Q: What surface of the target does the binder cover?

A: The target is a zinc/iron-chelating domain-containing protein from Candidatus Woesearchaeota. The surface takes in a helix near its N-terminus, the following loop, and a helix and loop farther along the chain. All structures and binding effects here are computed, not measured.

Q: The target sequence is: MSILKQMEINLCQYKNLSCFGCCGYDFGNEKEFTKRLKENTKQFYSLSLKEFRERSEKSTPKGGCKALIIKNNKIICALHPLQNKGKDLRDKNCKKEYMCETFKRFKEWNKEKQKKFLKFIEEKKLSNYDYSKGMDEGTFLKEFES

The starting minibinder, 86 residues long, is: NSSSEEASVRLFIDTVRLISERLRAGQSISASSPEEEEGLELTENFINYMNHKYNLKMTPKDLVELMQSEEREETLGLFREWLRAN

A model of the two together, with the target as the first chain:
Amino acid sequence: MSILKQMEINLCQYKNLSCFGCCGYDFGNEKEFTKRLKENTKQFYSLSLKEFRERSEKSTPKGGCKALIIKNNKIICALHPLQNKGKDLRDKNCKKEYMCETFKRFKEWNKEKQKKFLKFIEEKKLSNYDYSKGMDEGTFLKEFES
Amino acid sequence: NSSSEEASVRLFIDTVRLISERLRAGQSISASSPEEEEGLELTENFINYMNHKYNLKMTPKDLVELMQSEEREETLGLFREWLRAN
Repeated sequence: MSILKQMEINLCQYKNLSCFGCCGYDFGNEKEFTKRLKENTKQFYSLSLKEFRERSEKSTPKGGCKALIIKNNKIICALHPLQNKGKDLRDKNCKKEYMCETFKRFKEWNKEKQKKFLKFIEEKKLSNYDYSKGMDEGTFLKEFES
Repeated sequence: NSSSEEASVRLFIDTVRLISERLRAGQSISASSPEEEEGLELTENFINYMNHKYNLKMTPKDLVELMQSEEREETLGLFREWLRAN
């Protein structure tokens, strides 16, 4: 089978939903996450890319990764290959190959079950924060498969 | 612009050929000139983009196979779309 026929939907960036569950180790609550996200976004658009990448943390890294920003009404990693013409600008300590259990299970499903799951997600009318938490914690997977 | 796009497409095609030759010879895929370095970087960036966007595990060998198959034109189409978006 040709590798092009293996192209899959990326649940991390699906329609208007962005998932940050694999980025950052302590998300905090939604207010903390939103505050840090706004600060990161402001710095991204006011600093050079090098300056943005080399920022130091002033406190414990809560609220997700320092590289998460808002762009085109989506939460994205500013250093991801998708945002940098294929270049991966993330550092070595980033868990680049981490994939949440929900996405792993999604990949194993046939196309019809994948479509049913996507419809299930769309009907929930989720915020990006709630989408990210449910995907990472596996609650959507439990509900969908129950 | 279309002349810049066609130059990048030619560099991509030439680089895929270089990769194919290195793989057949059991040699490492490395640049011996600035032009080869540019082509390898361009091609690696395309592969990384495809893998992350479409959740693939495409290797340079897979790309060579695509470019030597009936899917060559589809692959070039994806490359051009990537260029235009970036």

What does the binder swap Asn45Tyr/Met58Asn do?

A: Asn45 is in helix 2 and Met58 in a loop. The starting design, our reference, cannot be placed reliably on the target, so neither has assignable contacts. The pair is predicted to be neutral. Placement stays uncertain, and the reference stands.

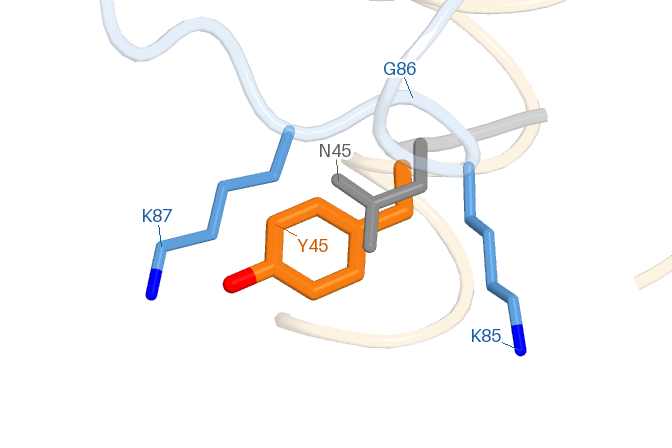
Asn45Tyr near target Lys85, Gly86 and Lys87, with the old side chain gray, the new one orange and target residues blue. Only one of the repeated predictions is pictured each time, with dashes for its possible hydrogen bonds; the text goes by what most predictions agree on, which may be fewer bonds.

Q: What about Lys53Ala, in helix 2?

A: Lys53 has no dependable contacts either. Shortening it is predicted to be neutral, and the swap is not kept. With docking still unresolved, this says little about the position.

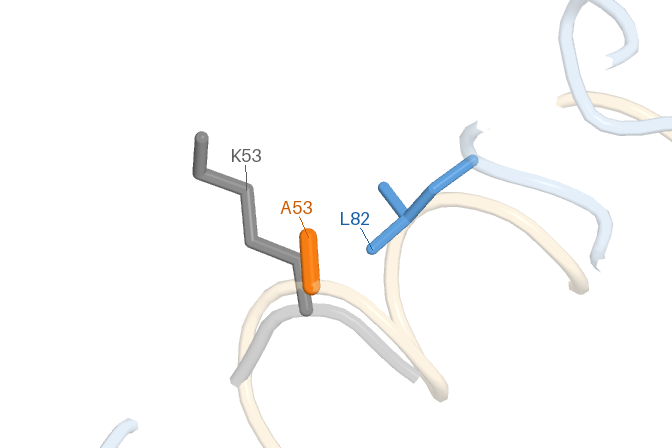
Lys53Ala with target Leu82.

Q: And His52Arg/Asn86Gln?

A: These lie in helix 2 and a loop, with no established partners. Together they are predicted to be deleterious and are discarded. There is still no trustworthy pose to explain why.

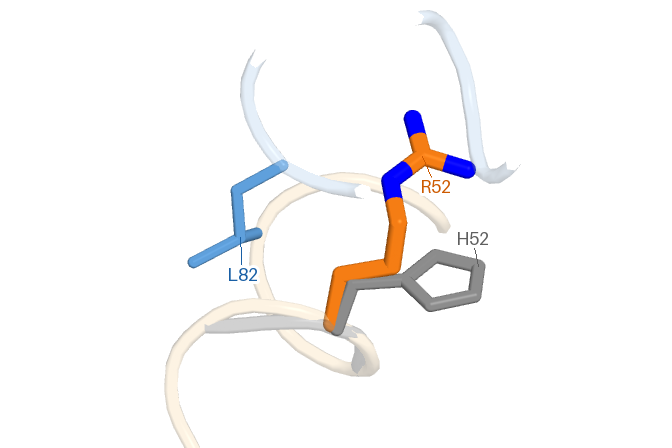
His52Arg near target Leu82, with the old binder laid onto the new pose.

Q: How does Glu71Asp/Ala85Leu fare?

A: Both are loop residues without assignable contacts. The variant is predicted to be strongly beneficial and becomes the reference. A defined interface appears: Asp71 hydrogen-bonds to target Ser2 and rests against target Leu4, while Leu85 lies against target Lys85 and hydrogen-bonds to it through its own backbone. A shorter acid may hold its partner more steadily, and leucine can cover a lysine's hydrocarbon stem, but neither swap can be credited alone.

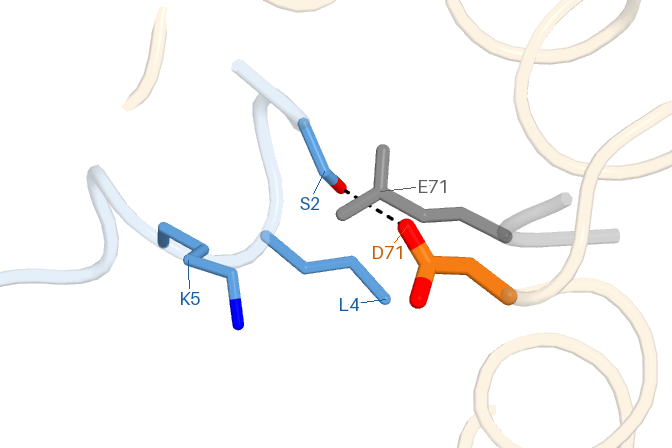
Glu71Asp with target Ser2, Leu4 and Lys5.

Q: What happens with Tyr49Val?

A: Tyr49, in helix 2, leans on target Leu82 and Lys85. Replacing it is predicted to be strongly deleterious, so tyrosine stays. Valine only grazes that patch. Binder Asn45 gains contact with target Lys85, but binder Trp82, Leu83 and Leu85 lose their hydrogen bonds to it. The large ring probably supports that whole network.

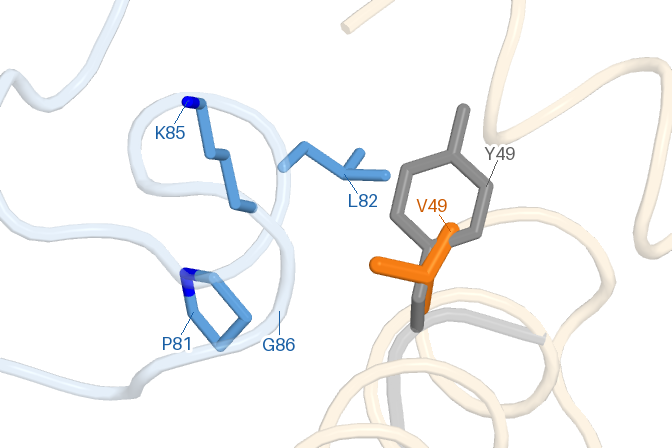
Tyr49Val with target Pro81, Leu82, Lys85 and Gly86.

Q: What of Asn55Ser/Leu78Thr?

A: Loop residue Asn55 hydrogen-bonds to target Glu8 and touches target Lys107, while Leu78, in helix 4, meets target Leu4. The combination is predicted to be deleterious and is dropped. Serine only brushes the target, threonine makes no lasting contact, and binder Asp71 slips off target Leu4. Lost nonpolar cover is a plausible cause, though either swap could contribute.

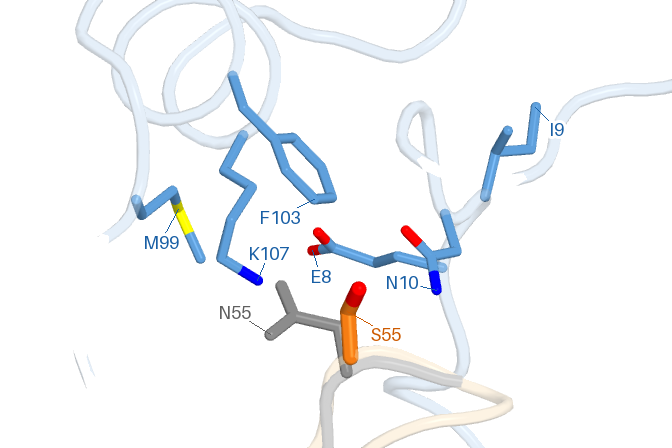
Asn55Ser with target Glu8, Ile9, Asn10, Met99, Phe103 and Lys107.

Q: And Leu78Ile alone?

A: This again replaces the leucine against target Leu4. The effect is predicted to be strongly deleterious, and Leu78 remains. Isoleucine still reaches Leu4, but other contacts shift. Binder Asn45 and Asn55 pick up target Lys87 and Phe103, respectively, while binder Tyr49 and Leu83 lose target Lys85 and binder Lys53 loses target Leu82. Branching nearer the backbone may change how the binder sits.

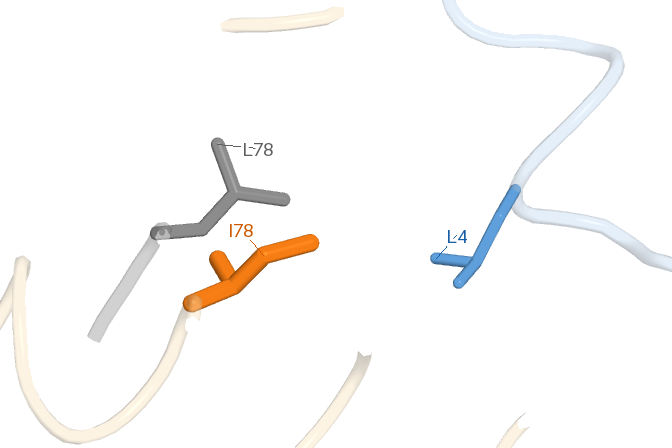
Leu78Ile with target Leu4.

Q: What does Glu41Gln/Leu78Lys do?

A: Glu41, in helix 2, forms a salt bridge with target Lys87, and Leu78 contacts target Leu4. This variant is predicted to be strongly deleterious and is set aside. The binder no longer docks reliably. Removing an ion pair and putting a charge beside a leucine could both hurt.

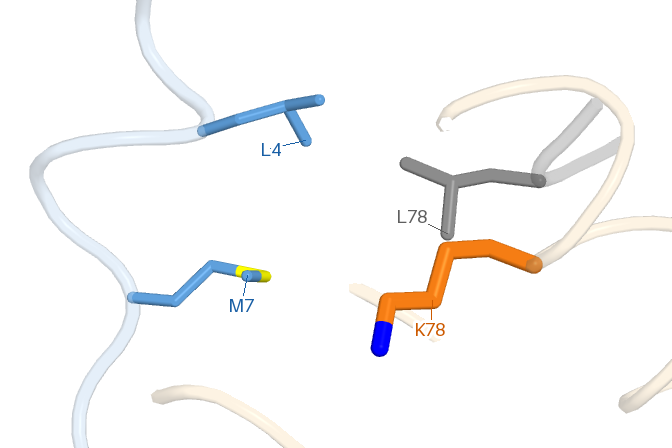
Leu78Lys with target Leu4 and Met7.

Q: How about Leu66Ala/Ser69Gly?

A: Leu66, in helix 3, sits against target Ile3 and Leu4, while loop residue Ser69 has no persistent partner. The pair is predicted to be beneficial, making this the reference. Alanine merely skims target Ile3 and glycine makes no stable contact, so the contacts do not explain the gain. Less crowding or an easier turn might.

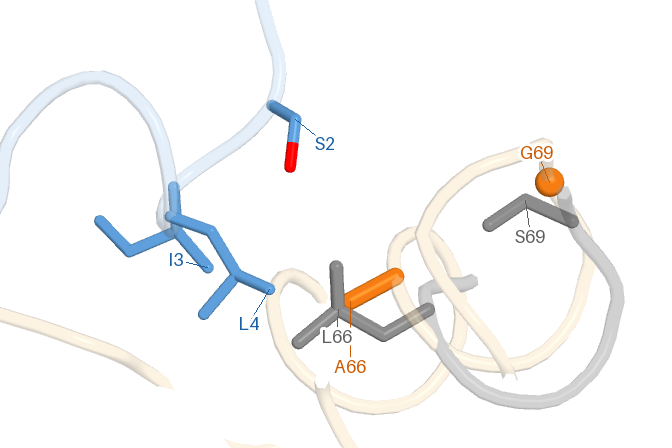
Leu66Ala/Ser69Gly with target Ser2, Ile3 and Leu4.

Q: What about Lys53Val?

A: Lys53 now rests on target Leu82. Valine here is predicted to be strongly deleterious and is not adopted. The pose becomes uncertain. Lysine's long stem probably supplies nonpolar contact beyond valine's reach. Alanine's earlier neutrality is compatible with this, since that design had no defined interface to lose.

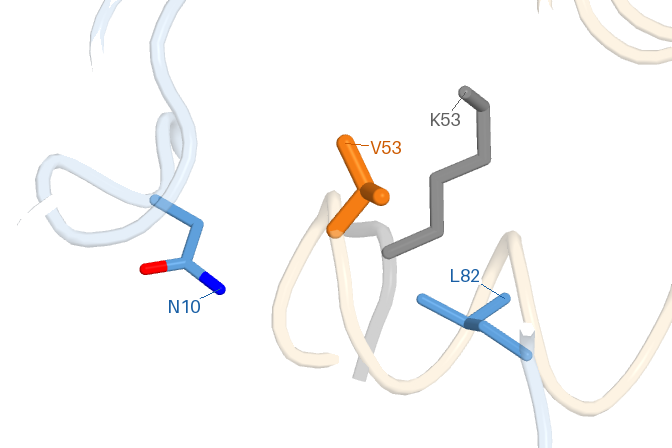
Lys53Val with target Asn10 and Leu82.

Q: And Asn86Asp, at the binder's C-terminus?

A: Asn86 makes only glancing contact with target Lys85. The swap is predicted to be beneficial and joins the reference. Aspartate has no steady partner, so direct contacts offer no explanation. Longer-range attraction to target Lys85, Lys87 and Arg90 is one possibility.

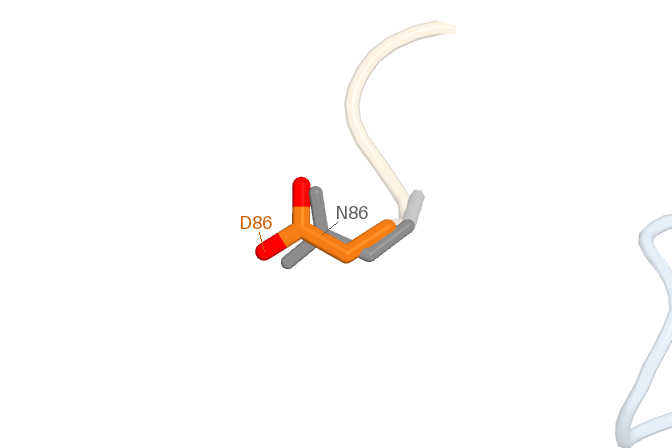
Asn86Asp, with no target residue close enough to be drawn.

Q: What does Leu85His do?

A: Binder Leu85 lies along target Lys85 and makes a backbone hydrogen bond to it. Histidine is predicted to be strongly deleterious, so leucine is retained. That bond survives, but the packing goes, as does binder Trp82's hydrogen bond to the same lysine's backbone. Binder Asn55 gains contact with target Lys107. A flat, polar ring seems to fit the lysine's stem less well.

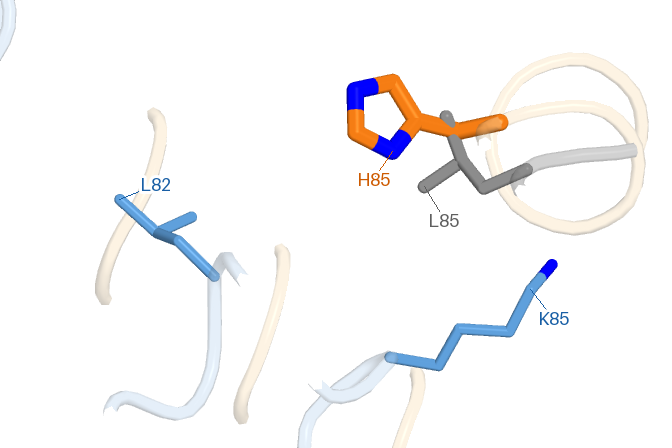
Leu85His with target Leu82 and Lys85.

Q: How does Asn55Ser behave by itself?

A: Asn55 hydrogen-bonds to target Glu8. Alone, the swap is predicted to be neutral, leaving the reference unchanged. Serine bonds instead to target Lys107 through both backbone and side chain, apparently an even trade. This points to Leu78Thr as the earlier pair's liability, although the reference has since changed.

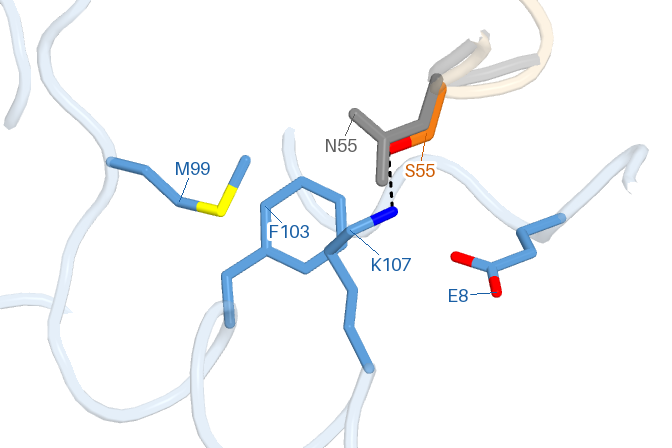
Asn55Ser with target Glu8, Met99, Phe103 and Lys107.

Q: What of Glu41Ile/Leu85Phe?

A: Glu41 now only grazes target Lys87, while Leu85 has its packing and backbone bond with target Lys85. These swaps are predicted to be strongly deleterious and are left behind. Isoleucine holds no contact, and phenylalanine only brushes target Leu82 and Lys85. As with histidine, a ring may fit poorly here, though Glu41Ile could share the blame.

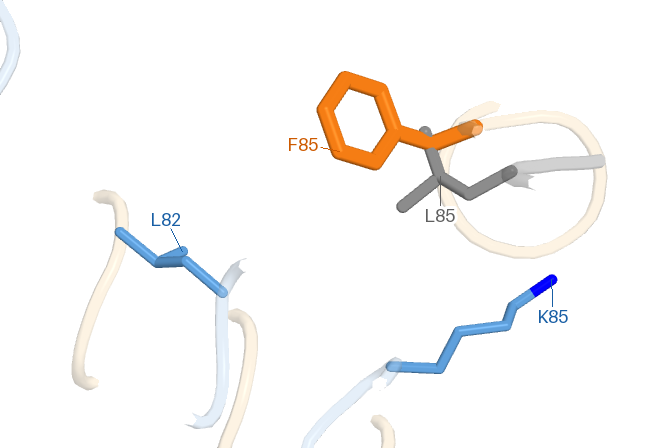
Leu85Phe with target Leu82 and Lys85.

Q: And Glu41Phe/Tyr54Phe?

A: Glu41 is at the fringe of target Lys87. Tyr54, in helix 2, presses on target Met7 and shares a backbone-to-backbone hydrogen bond with target Glu8. The variant is predicted to be deleterious and is not carried forward. Phe54 keeps both interactions and Phe41 settles against target Lys87, so the contacts leave the loss unexplained. The missing charge or hydroxyl might matter.

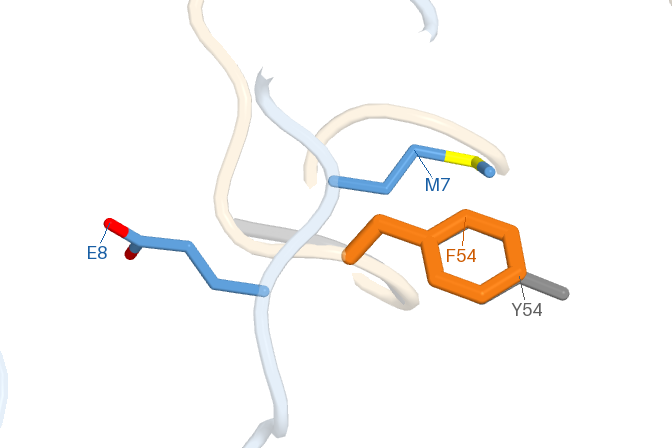
Tyr54Phe with target Met7 and Glu8.

Q: What happens with Glu74Arg?

A: Glu74, in helix 4, touches target Leu4. Reversing its charge is predicted to be neutral, and the reference keeps glutamate. Arginine touches Leu4 too, suggesting that the hydrocarbon stem matters more than the charged tip.

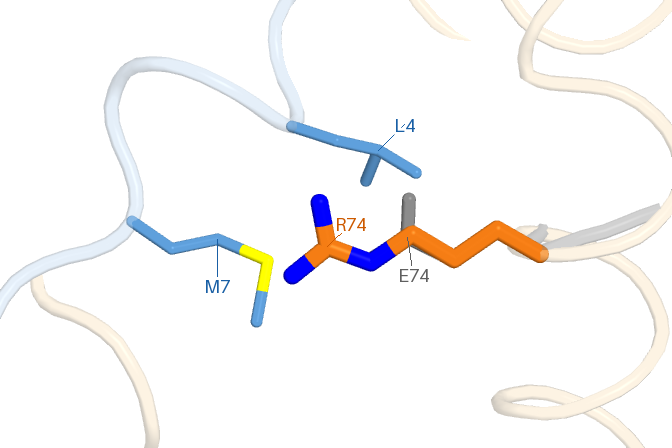
Glu74Arg with target Leu4 and Met7.

Q: How does Leu78Val/Trp82Leu fare?

A: Both are in helix 4. Leu78 contacts target Leu4 and Met7, while Trp82 covers target Lys85 and hydrogen-bonds to its backbone. The pair is predicted to be strongly deleterious and is dropped. Valine loses steady contact, and binder Leu82 still touches target Lys85 but lacks the ring NH for that bond. Binder Tyr49 also loses Lys85, though binder Glu41 regains its salt bridge with target Lys87. Both parts of the interface probably suffer, and the two swaps cannot be separated.

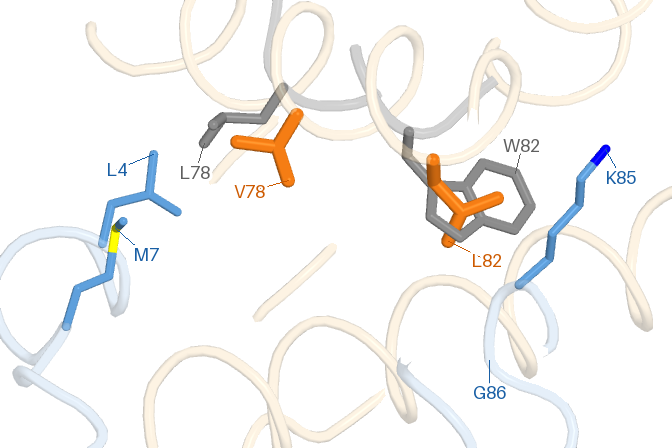
Leu78Val/Trp82Leu with target Leu4, Met7, Lys85 and Gly86.

Q: Which design is best overall?

A: The one carrying Leu66Ala/Ser69Gly/Glu71Asp/Ala85Leu/Asn86Asp. It is predicted to bind far better than the start, with a confidently modelled interface.

Its sequence is: NSSSEEASVRLFIDTVRLISERLRAGQSISASSPEEEEGLELTENFINYMNHKYNLKMTPKDLVEAMQGEDREETLGLFREWLRLD

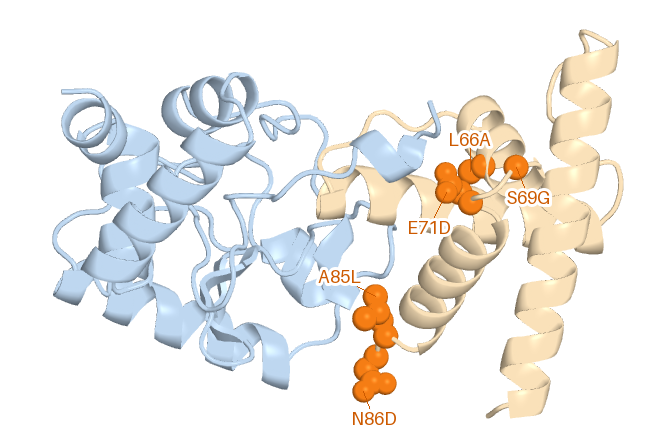
The whole final complex, with the target pale blue, the binder pale orange and side chains that differ from the start as orange spheres.

Q: What does this target want from a binder?

A: The predictions favor nonpolar cover over two patches, secured by hydrogen bonds. At the first, target Ile3, Leu4 and Met7 are covered by binder Tyr54, Leu56, Met58, Asp62, Glu74 and Leu78. Binder Asp71 bonds to target Ser2, and the backbones of binder His52 and Tyr54 bond to target Asn10 and Glu8. Position 78 favors leucine, with even isoleucine faring poorly.

At the second, target Leu82 and Lys85 favor a large ring at binder position 49, a long stem at 53 and leucine at 85. Binder Trp82 and the backbones of Leu83 and Leu85 supply hydrogen bonds to target Lys85, while binder Asn48 bonds to the backbone of target Gly86.

The predictions also favor aspartate at binder position 86 and, as a pair, small residues at 66 and 69. Position 55 tolerates serine and 74 arginine. They argue against beta-branched residues at 49, 53 and 78 and rings at 85, and, less firmly because these swaps come only in pairs, against giving up Glu41 or Trp82.